Interviewer: The target is an MPN domain-containing protein from Paenibacillus, with the sequence: MKSQLLHITTQAYDRLIASCLEALPREACGILTGEQDIGKIIDVAAISNVHPSPSAAFAFAPDDWVKAYYRMQKSRQSLLGFFHSHPTSPPHPSTADELGIHTDDLLLSYWIISLQQPLQPEIQAYCYMNGCFQPAQWAIAD

The starting minibinder is: MNDRPPYTPEEREMFNEEALRRLRERGLKAAPPQSPFTFEEFMRMMDEVFDEVMPMMARLLGQ

Here is the predicted structure of the unmutated complex.
Amino acid sequence: MKSQLLHITTQAYDRLIASCLEALPREACGILTGEQDIGKIIDVAAISNVHPSPSAAFAFAPDDWVKAYYRMQKSRQSLLGFFHSHPTSPPHPSTADELGIHTDDLLLSYWIISLQQPLQPEIQAYCYMNGCFQPAQWAIAD
Amino acid sequence: MNDRPPYTPEEREMFNEEALRRLRERGLKAAPPQSPFTFEEFMRMMDEVFDEVMPMMARLLGQ
């Protein structure tokens, strides 16, 4: 058992949505960072998507991963989650998403942003537990 | 107490190139999600590479 209510600040949420919209028609991806003690996401680092089929899948550019990791370390923030967008599909994990990097760390969350309707993004967060993604509730908290 | 300025764009590129080289030496062939490493292995690799490259950069830059 552990907390299933995930928190994100307004500023981080707005950055997340903007990053996803700016990447269209490609999937956006990146990391979410913040305070480990309470699991509050306060920052977003978009990472370039270098997957060969970037409208339907994502892969982190290693160079941008290095830059994001450095920024996180300098700001003394912790890694709290990952995100990616689905430009034309619902916010549900694909087969490729199931095969990606994940762990049973209960403080890590996986956020999928559907932009099927770009003016009304649909967001679902997940925790990876018992070998599968399980939906988690989230709220904006400043 | 570290009052060094941030890397310039050119210095950042040197850091990134060397970090990537060392990551590739450790077997990083593709970025996530297709990495063969567990999350813990990947994060440990990142930490190790940073610990190696940061002092190298300081020495090259005269600090």

Designer: Every structure here is modelled, and every effect on binding is predicted from those models, not measured.

Interviewer: What comes of asparagine in place of Phe50, in the binder's second helix?

Designer: It is disfavored by the calculation. Phe50 lies against the target's Val66, Tyr69 and Tyr70, and with asparagine the binder has no reliable placement. A small polar amide is probably a poor cover for that hydrophobic patch. The starting design remains the incumbent.

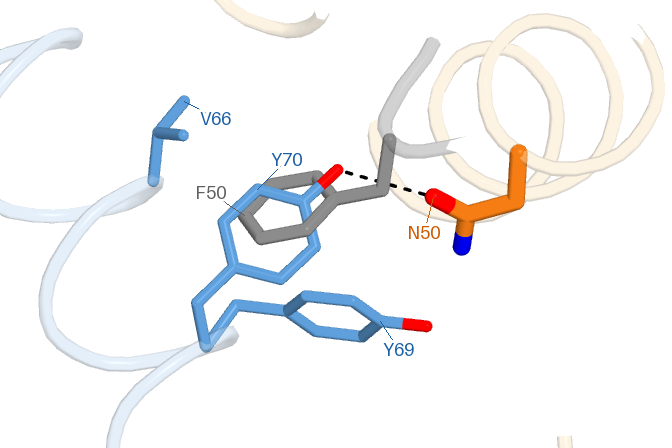
Asparagine in place of binder Phe50, with the old side chain gray, the new one orange, and target Val66, Tyr69 and Tyr70 blue. The close-ups each come from a single predicted structure, whose polar contacts are dashed; the discussion ignores those that don't recur across predictions.

Interviewer: And glutamine in place of Phe42, in the same helix?

Designer: That variant is favored by the calculation and becomes the incumbent. Phenylalanine rests against target Trp65 and Ile101, whereas glutamine hydrogen-bonds to Trp65. The binder's Pro32 also loses its contact with Ile101, so a well-placed polar bond seems to outweigh some packing here.

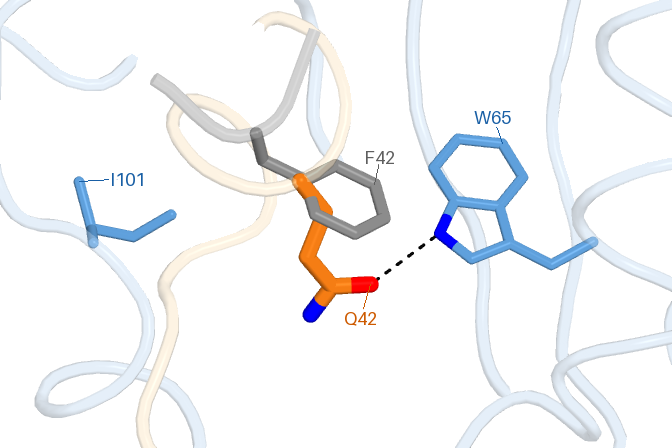
Glutamine in place of binder Phe42, with target Trp65 and Ile101.

Interviewer: What about tyrosine in place of Asn16, in the first helix, with arginine in place of Met46, in the second?

Designer: The calculation strongly disfavors the pair. In the incumbent, Asn16 touches target Val66 and Lys67, and Met46 nestles among target Trp65, Val66 and Tyr69. The variant cannot be positioned with confidence. Burying arginine's charge could be costly, as could tyrosine's bulk, but their effects cannot be separated.

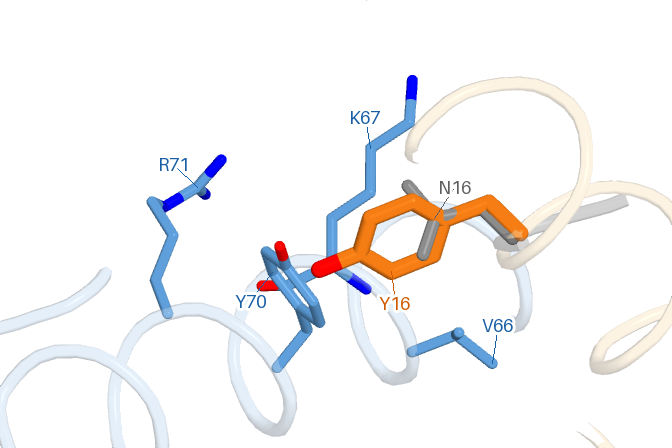
Tyrosine in place of binder Asn16, overlaid on the earlier pose, with target Val66, Lys67, Tyr70 and Arg71.

Interviewer: How does glutamate in place of Leu23 fare, in the first helix?

Designer: It is strongly disfavored, and the modelled complex becomes uncertain. Leu23 only grazes target Val66, too little to explain so large an effect. Leucine may help hold the binder's helices together, a job ill suited to a charged group.

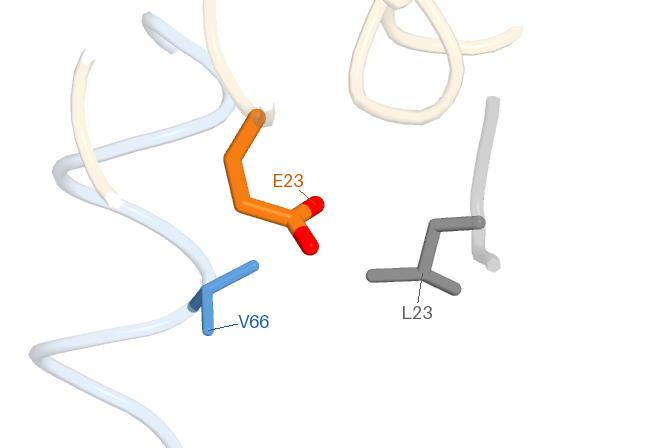
Glutamate in place of binder Leu23, overlaid on the earlier pose, with target Val66.

Interviewer: Take phenylalanine in place of Tyr7, in the opening loop, with leucine in place of Asp47, in the second helix.

Designer: Together they are strongly disfavored by the calculation, and no dependable arrangement emerges. In the incumbent, Tyr7 leans on target Tyr70, while Asp47 hydrogen-bonds to target Tyr69 and Gln73. Leucine's side chain cannot make those bonds, a plausible cause, though losing Tyr7's hydroxyl may matter too.

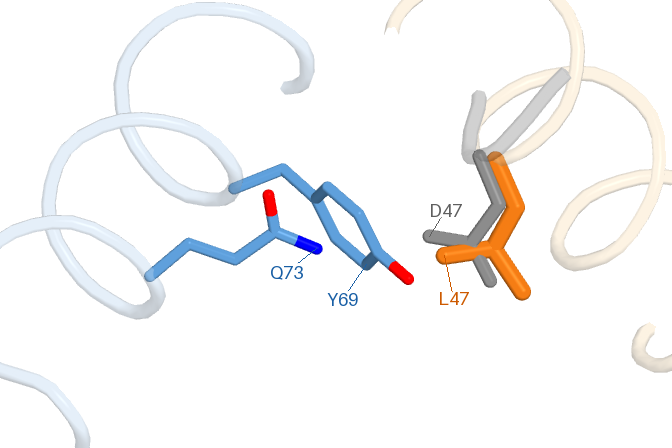
Leucine in place of binder Asp47, overlaid on the earlier pose, with target Tyr69 and Gln73.

Interviewer: What of phenylalanine in place of Leu23, plus tyrosine in place of Phe39 at the start of the second helix?

Designer: This variant is also strongly disfavored, with its position on the target unresolved. Leu23 is at the fringe of the interface, but the incumbent's Phe39 sits among target Phe58, Phe60 and Phe82. A hydroxyl might be unwelcome among those rings, or a ring at 23 might crowd the binder's fold.

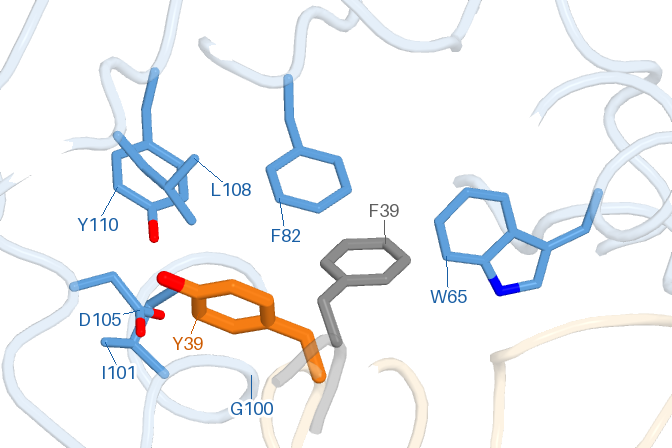
Tyrosine in place of binder Phe39, overlaid on the earlier pose, with target residues including Trp65, Phe82 and Ile101.

Interviewer: And serine in place of Leu23, alone?

Designer: The calculation strongly disfavors it and gives no trustworthy placement. Serine is small and neutral, so charge alone cannot be the trouble at this position. Both serine and glutamate remove hydrophobic bulk, which suggests that leucine supplies structural support beyond its faint contact with target Val66.

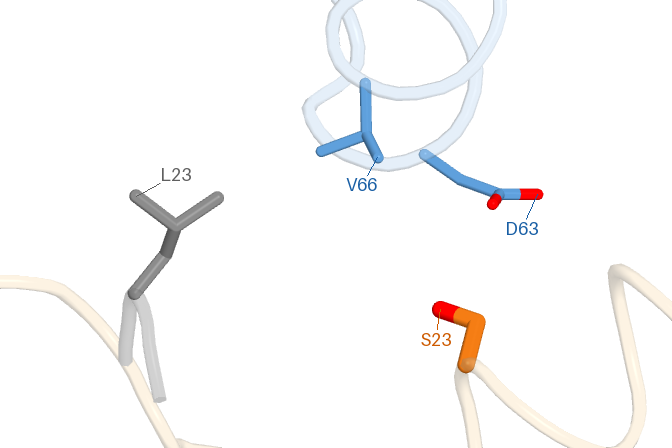
Serine in place of binder Leu23, overlaid on the earlier pose, with target Asp63 and Val66.

Interviewer: What happens with glycine in place of Met46?

Designer: It is strongly disfavored by the calculation, leaving the complex poorly defined. Glycine removes the side chain that fits against target Trp65, Val66 and Tyr69. It probably leaves a hollow there, and its flexibility may also loosen the helix.

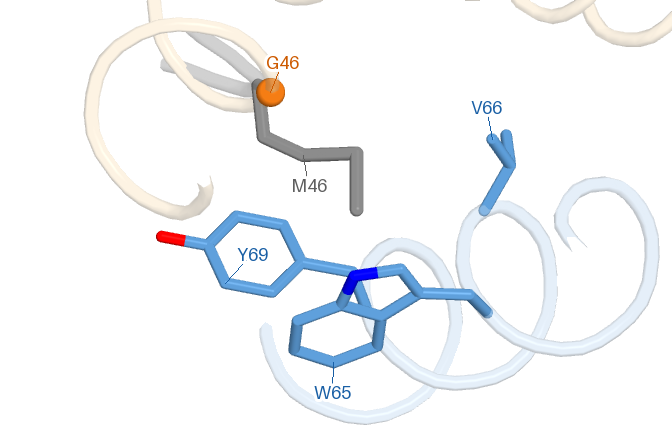
Glycine in place of binder Met46, overlaid on the earlier pose, with target Trp65, Val66 and Tyr69.

Interviewer: How about serine in place of Thr38, in the loop between the helices, with leucine in place of Phe50?

Designer: The pair is disfavored, and its placement is doubtful. Thr38 only brushes target Gly100 and His102, while Phe50 covers target Val66, Tyr69 and Tyr70. Leucine may fit those tyrosines less well than a ring does, but serine could share the blame.

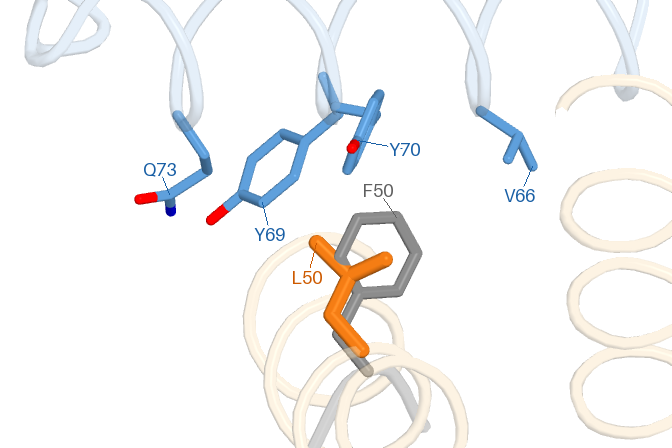
Leucine in place of binder Phe50, with target Val66, Tyr69, Tyr70 and Gln73.

Interviewer: What does phenylalanine in place of Arg4 do, in the opening loop?

Designer: It is strongly favored by the calculation and joins Gln42 in the incumbent. Arg4 lies against target Lys74, whereas phenylalanine has no lasting target contact. The binder shifts, bringing its Ala19 onto target Tyr70 and its Leu20 and Leu23 onto target Val66. Its Leu20 leaves target Pro62, its Phe50 leaves Val66, and its Glu40 moves away from the like charge of target Asp105. The gain may come from relieved repulsion and a better-seated first helix.

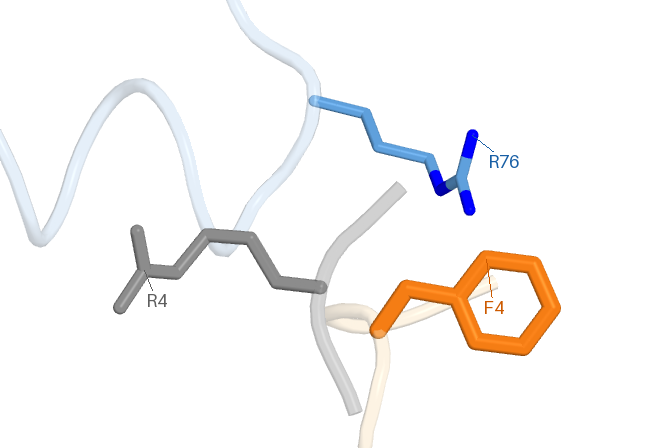
Phenylalanine in place of binder Arg4, with the old binder overlaid on the new pose and target Arg76 drawn.

Interviewer: And aspartate in place of Pro33, in the connecting loop?

Designer: The calculation is about indifferent, so proline stays. Its contacts with target Phe58 and Gly100 vanish, and the binder shifts. Binder Tyr7 and Arg12 take over from Ala19 at target Tyr70, binder Asn16 takes over from Leu23 at target Val66, and binder Arg24 loses its salt bridge to target Asp63. Gains and losses apparently cancel.

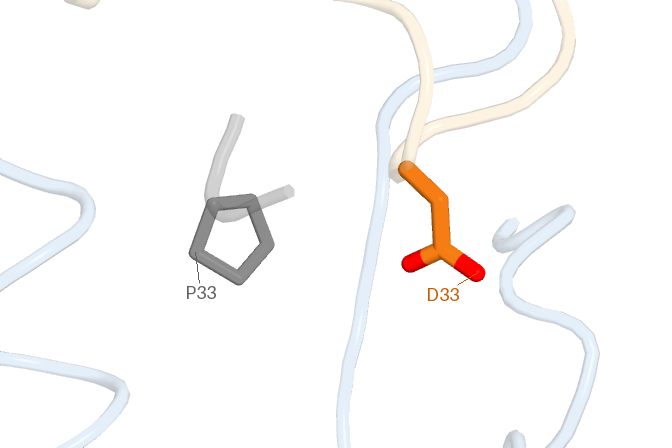
Aspartate in place of binder Pro33, with the old binder overlaid on the new pose.

Interviewer: What about leucine in place of Phe39?

Designer: This mutation is favored by the calculation and is carried forward. Leucine keeps the contacts with target Trp65 and Phe82 and trades target Ile101 for Leu106. Binder Pro32 regains Ile101 and binder Glu40 reaches Leu106, although it nears target Asp105 again and binder Met43 leaves Trp65. A smaller hydrophobic side chain may let this corner settle more comfortably.

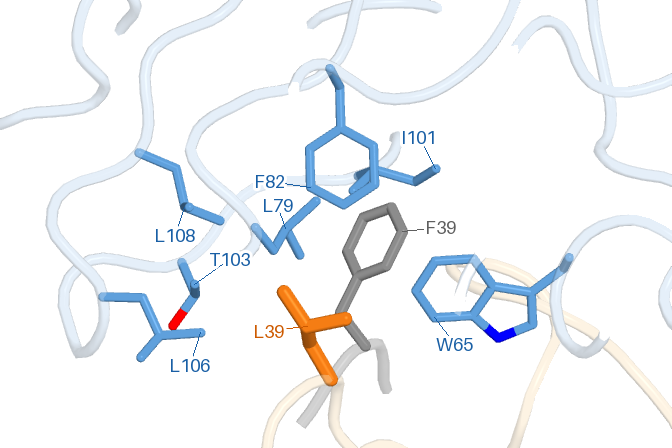
Leucine in place of binder Phe39, with target residues including Trp65, Phe82, Ile101 and Leu106.

Interviewer: Consider asparagine in place of Arg24, in the first helix, with leucine in place of Met46.

Designer: The pair is neither favored nor disfavored, and the incumbent stands. Asparagine gives up the salt bridge to target Asp63. Leucine preserves methionine's contacts with target Trp65, Val66, Tyr69 and Tyr70, including a backbone hydrogen bond to Tyr70. Binder Phe4 gains target Arg76, while binder Asp47 loses its packing against Tyr69. Position 46 seems to accept another hydrophobe of similar size, though the mutations could offset each other.

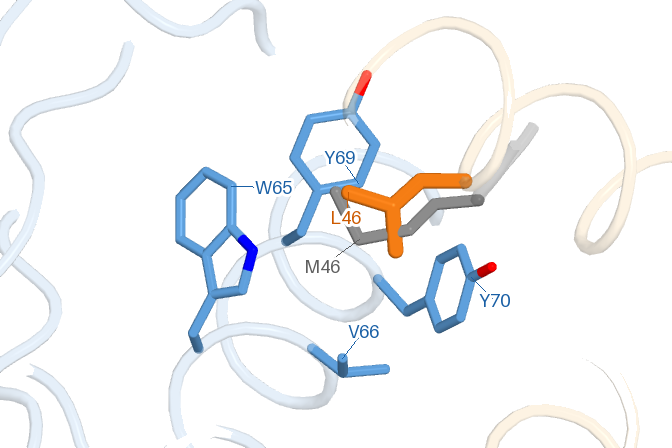
Leucine in place of binder Met46, with target Trp65, Val66, Tyr69 and Tyr70.

Interviewer: How does tryptophan in place of Asp3 fare, near the binder's amino terminus?

Designer: It comes out about level and is not kept. A salt bridge to target Arg76 gives way to a glancing touch, while binder Phe4 gains target Tyr70, which may compensate.

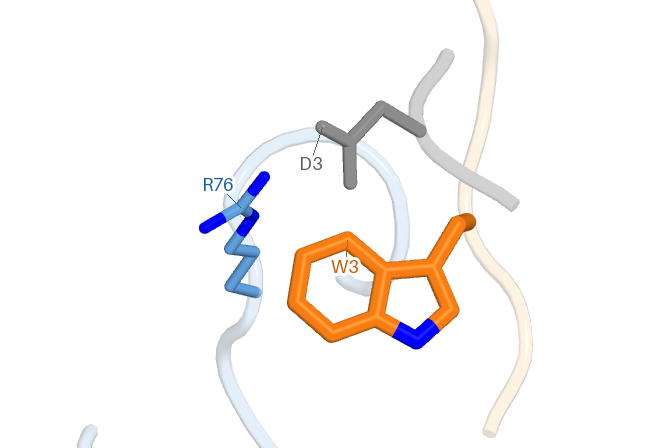
Tryptophan in place of binder Asp3, with target Arg76.

Interviewer: And glutamate in place of Met43, in the second helix?

Designer: The calculation shows no real preference, so methionine remains. Glutamate still rests on target Tyr69 but loses Leu79, and binder Leu39 and Glu40 lose target Leu106. In possible compensation, binder Asn2 hydrogen-bonds to target Gln73 and binder Phe4 meets target Tyr70.

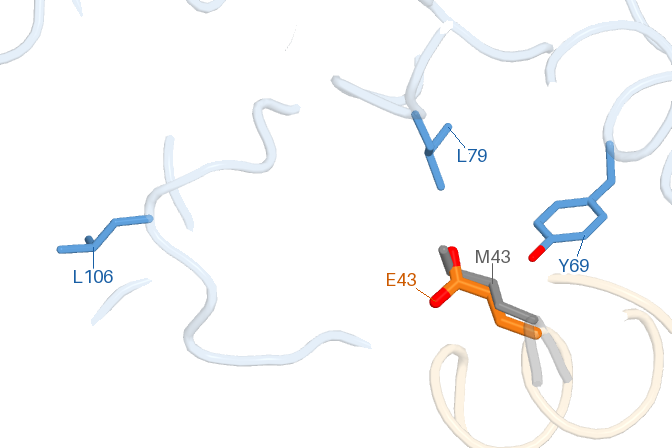
Glutamate in place of binder Met43, with target Tyr69, Leu79 and Leu106.

Interviewer: What comes of glutamate in place of Asp3?

Designer: It is roughly a tie, and Asp3 stays. Despite the same charge, the longer side chain only skims target Arg76, and binder Glu40 loses target Leu106. As with tryptophan, the salt bridge looks dispensable.

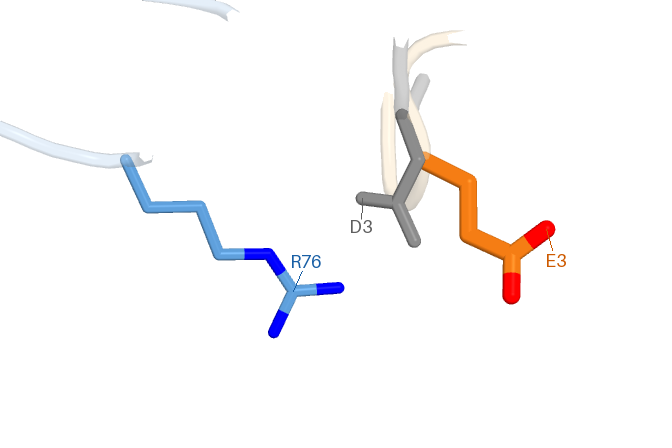
Glutamate in place of binder Asp3, with target Arg76.

Interviewer: What about glycine in place of Ala31, in the connecting loop, with tyrosine in place of Phe50?

Designer: The calculation favors this variant, and both mutations enter the incumbent. Alanine sits against target Phe60 and Trp65, while glycine only brushes them and Pro62. Tyrosine keeps target Tyr70 and adds Lys74. Binder Gln34 also gains target Ala59, and binder Glu40 loses target Leu106. A more pliable loop or tyrosine's longer reach could be responsible.

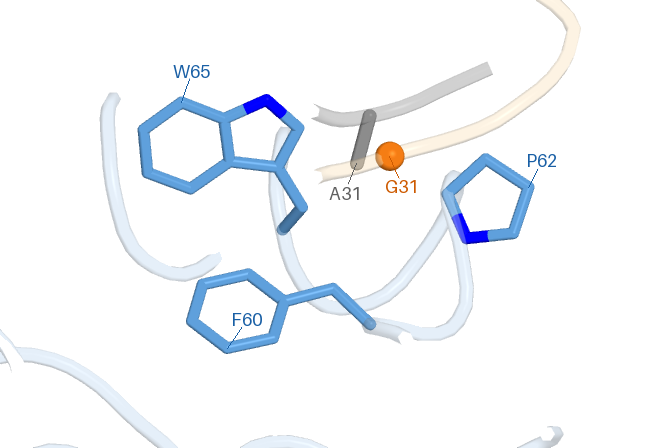
Glycine in place of binder Ala31, with target Phe60, Pro62 and Trp65.

Interviewer: And phenylalanine in place of Tyr50, with Gly31 retained?

Designer: That is neither favored nor disfavored by the calculation, so tyrosine stays. The ring keeps target Tyr70 and loses Lys74. The hydroxyl evidently adds little, which points to Gly31 as the likelier source of the preceding gain.

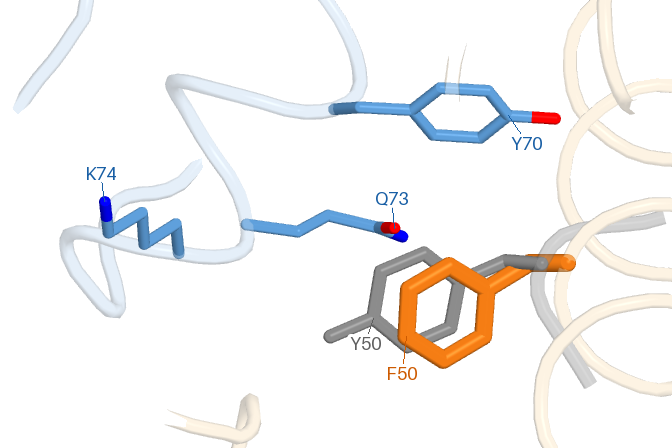
Phenylalanine in place of binder Tyr50, with target Tyr70, Gln73 and Lys74.

Interviewer: What does methionine in place of Ala19 do, in the first helix?

Designer: It is disfavored by the calculation, and alanine is retained. Both side chains touch target Tyr70, so the contacts do not explain the difference. The space may simply suit a small residue.

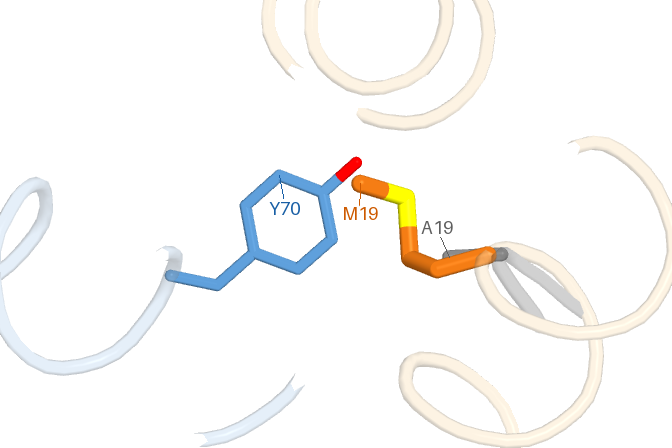
Methionine in place of binder Ala19, with target Tyr70.

Interviewer: Which design comes out best overall?

Designer: The incumbent carrying Phe4, Gly31, Leu39, Gln42 and Tyr50 is strongly favored over the start, and its interface is predicted with confidence. Its sequence is: MNDFPPYTPEEREMFNEEALRRLRERGLKAGPPQSPFTLEEQMRMMDEVYDEVMPMMARLLGQ

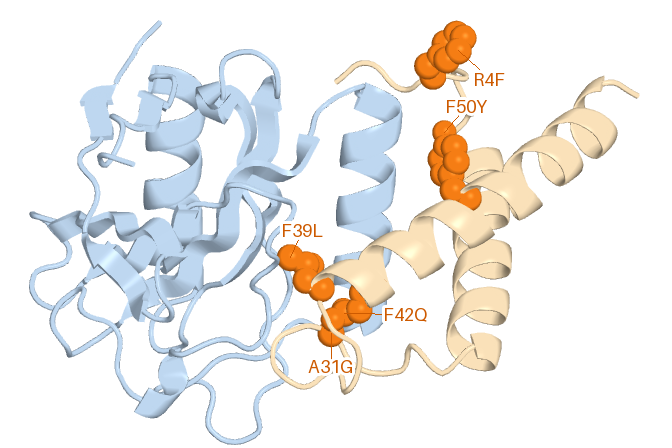
The whole final complex, with the target pale blue, the binder pale orange, and side chains that differ from the start as orange spheres.

Interviewer: So what does this target want from a binder?

Designer: The predictions favor hydrophobic cover for the target helix bearing Trp65, Val66, Tyr69 and Tyr70. On the binder, that means methionine or perhaps leucine at 46, an aromatic ring at 50, leucines at 20 and 23, and a small alanine at 19. Around these, the favored design has Gln42 hydrogen-bonding to target Trp65 and Asp47 to target Tyr69 and Gln73, though Asp47 is never changed alone.

They also prefer leucine to phenylalanine at binder position 39, beside target Phe82, and phenylalanine to arginine at 4. Glycine is probably preferred at 31, in the loop that runs along target Phe58 to Phe60. Binder positions 3, 33 and 43 tolerate the replacements tried. What the predictions advise against is a polar residue at 23, glycine and possibly arginine at 46, a small polar side chain at 50, and added bulk at 19.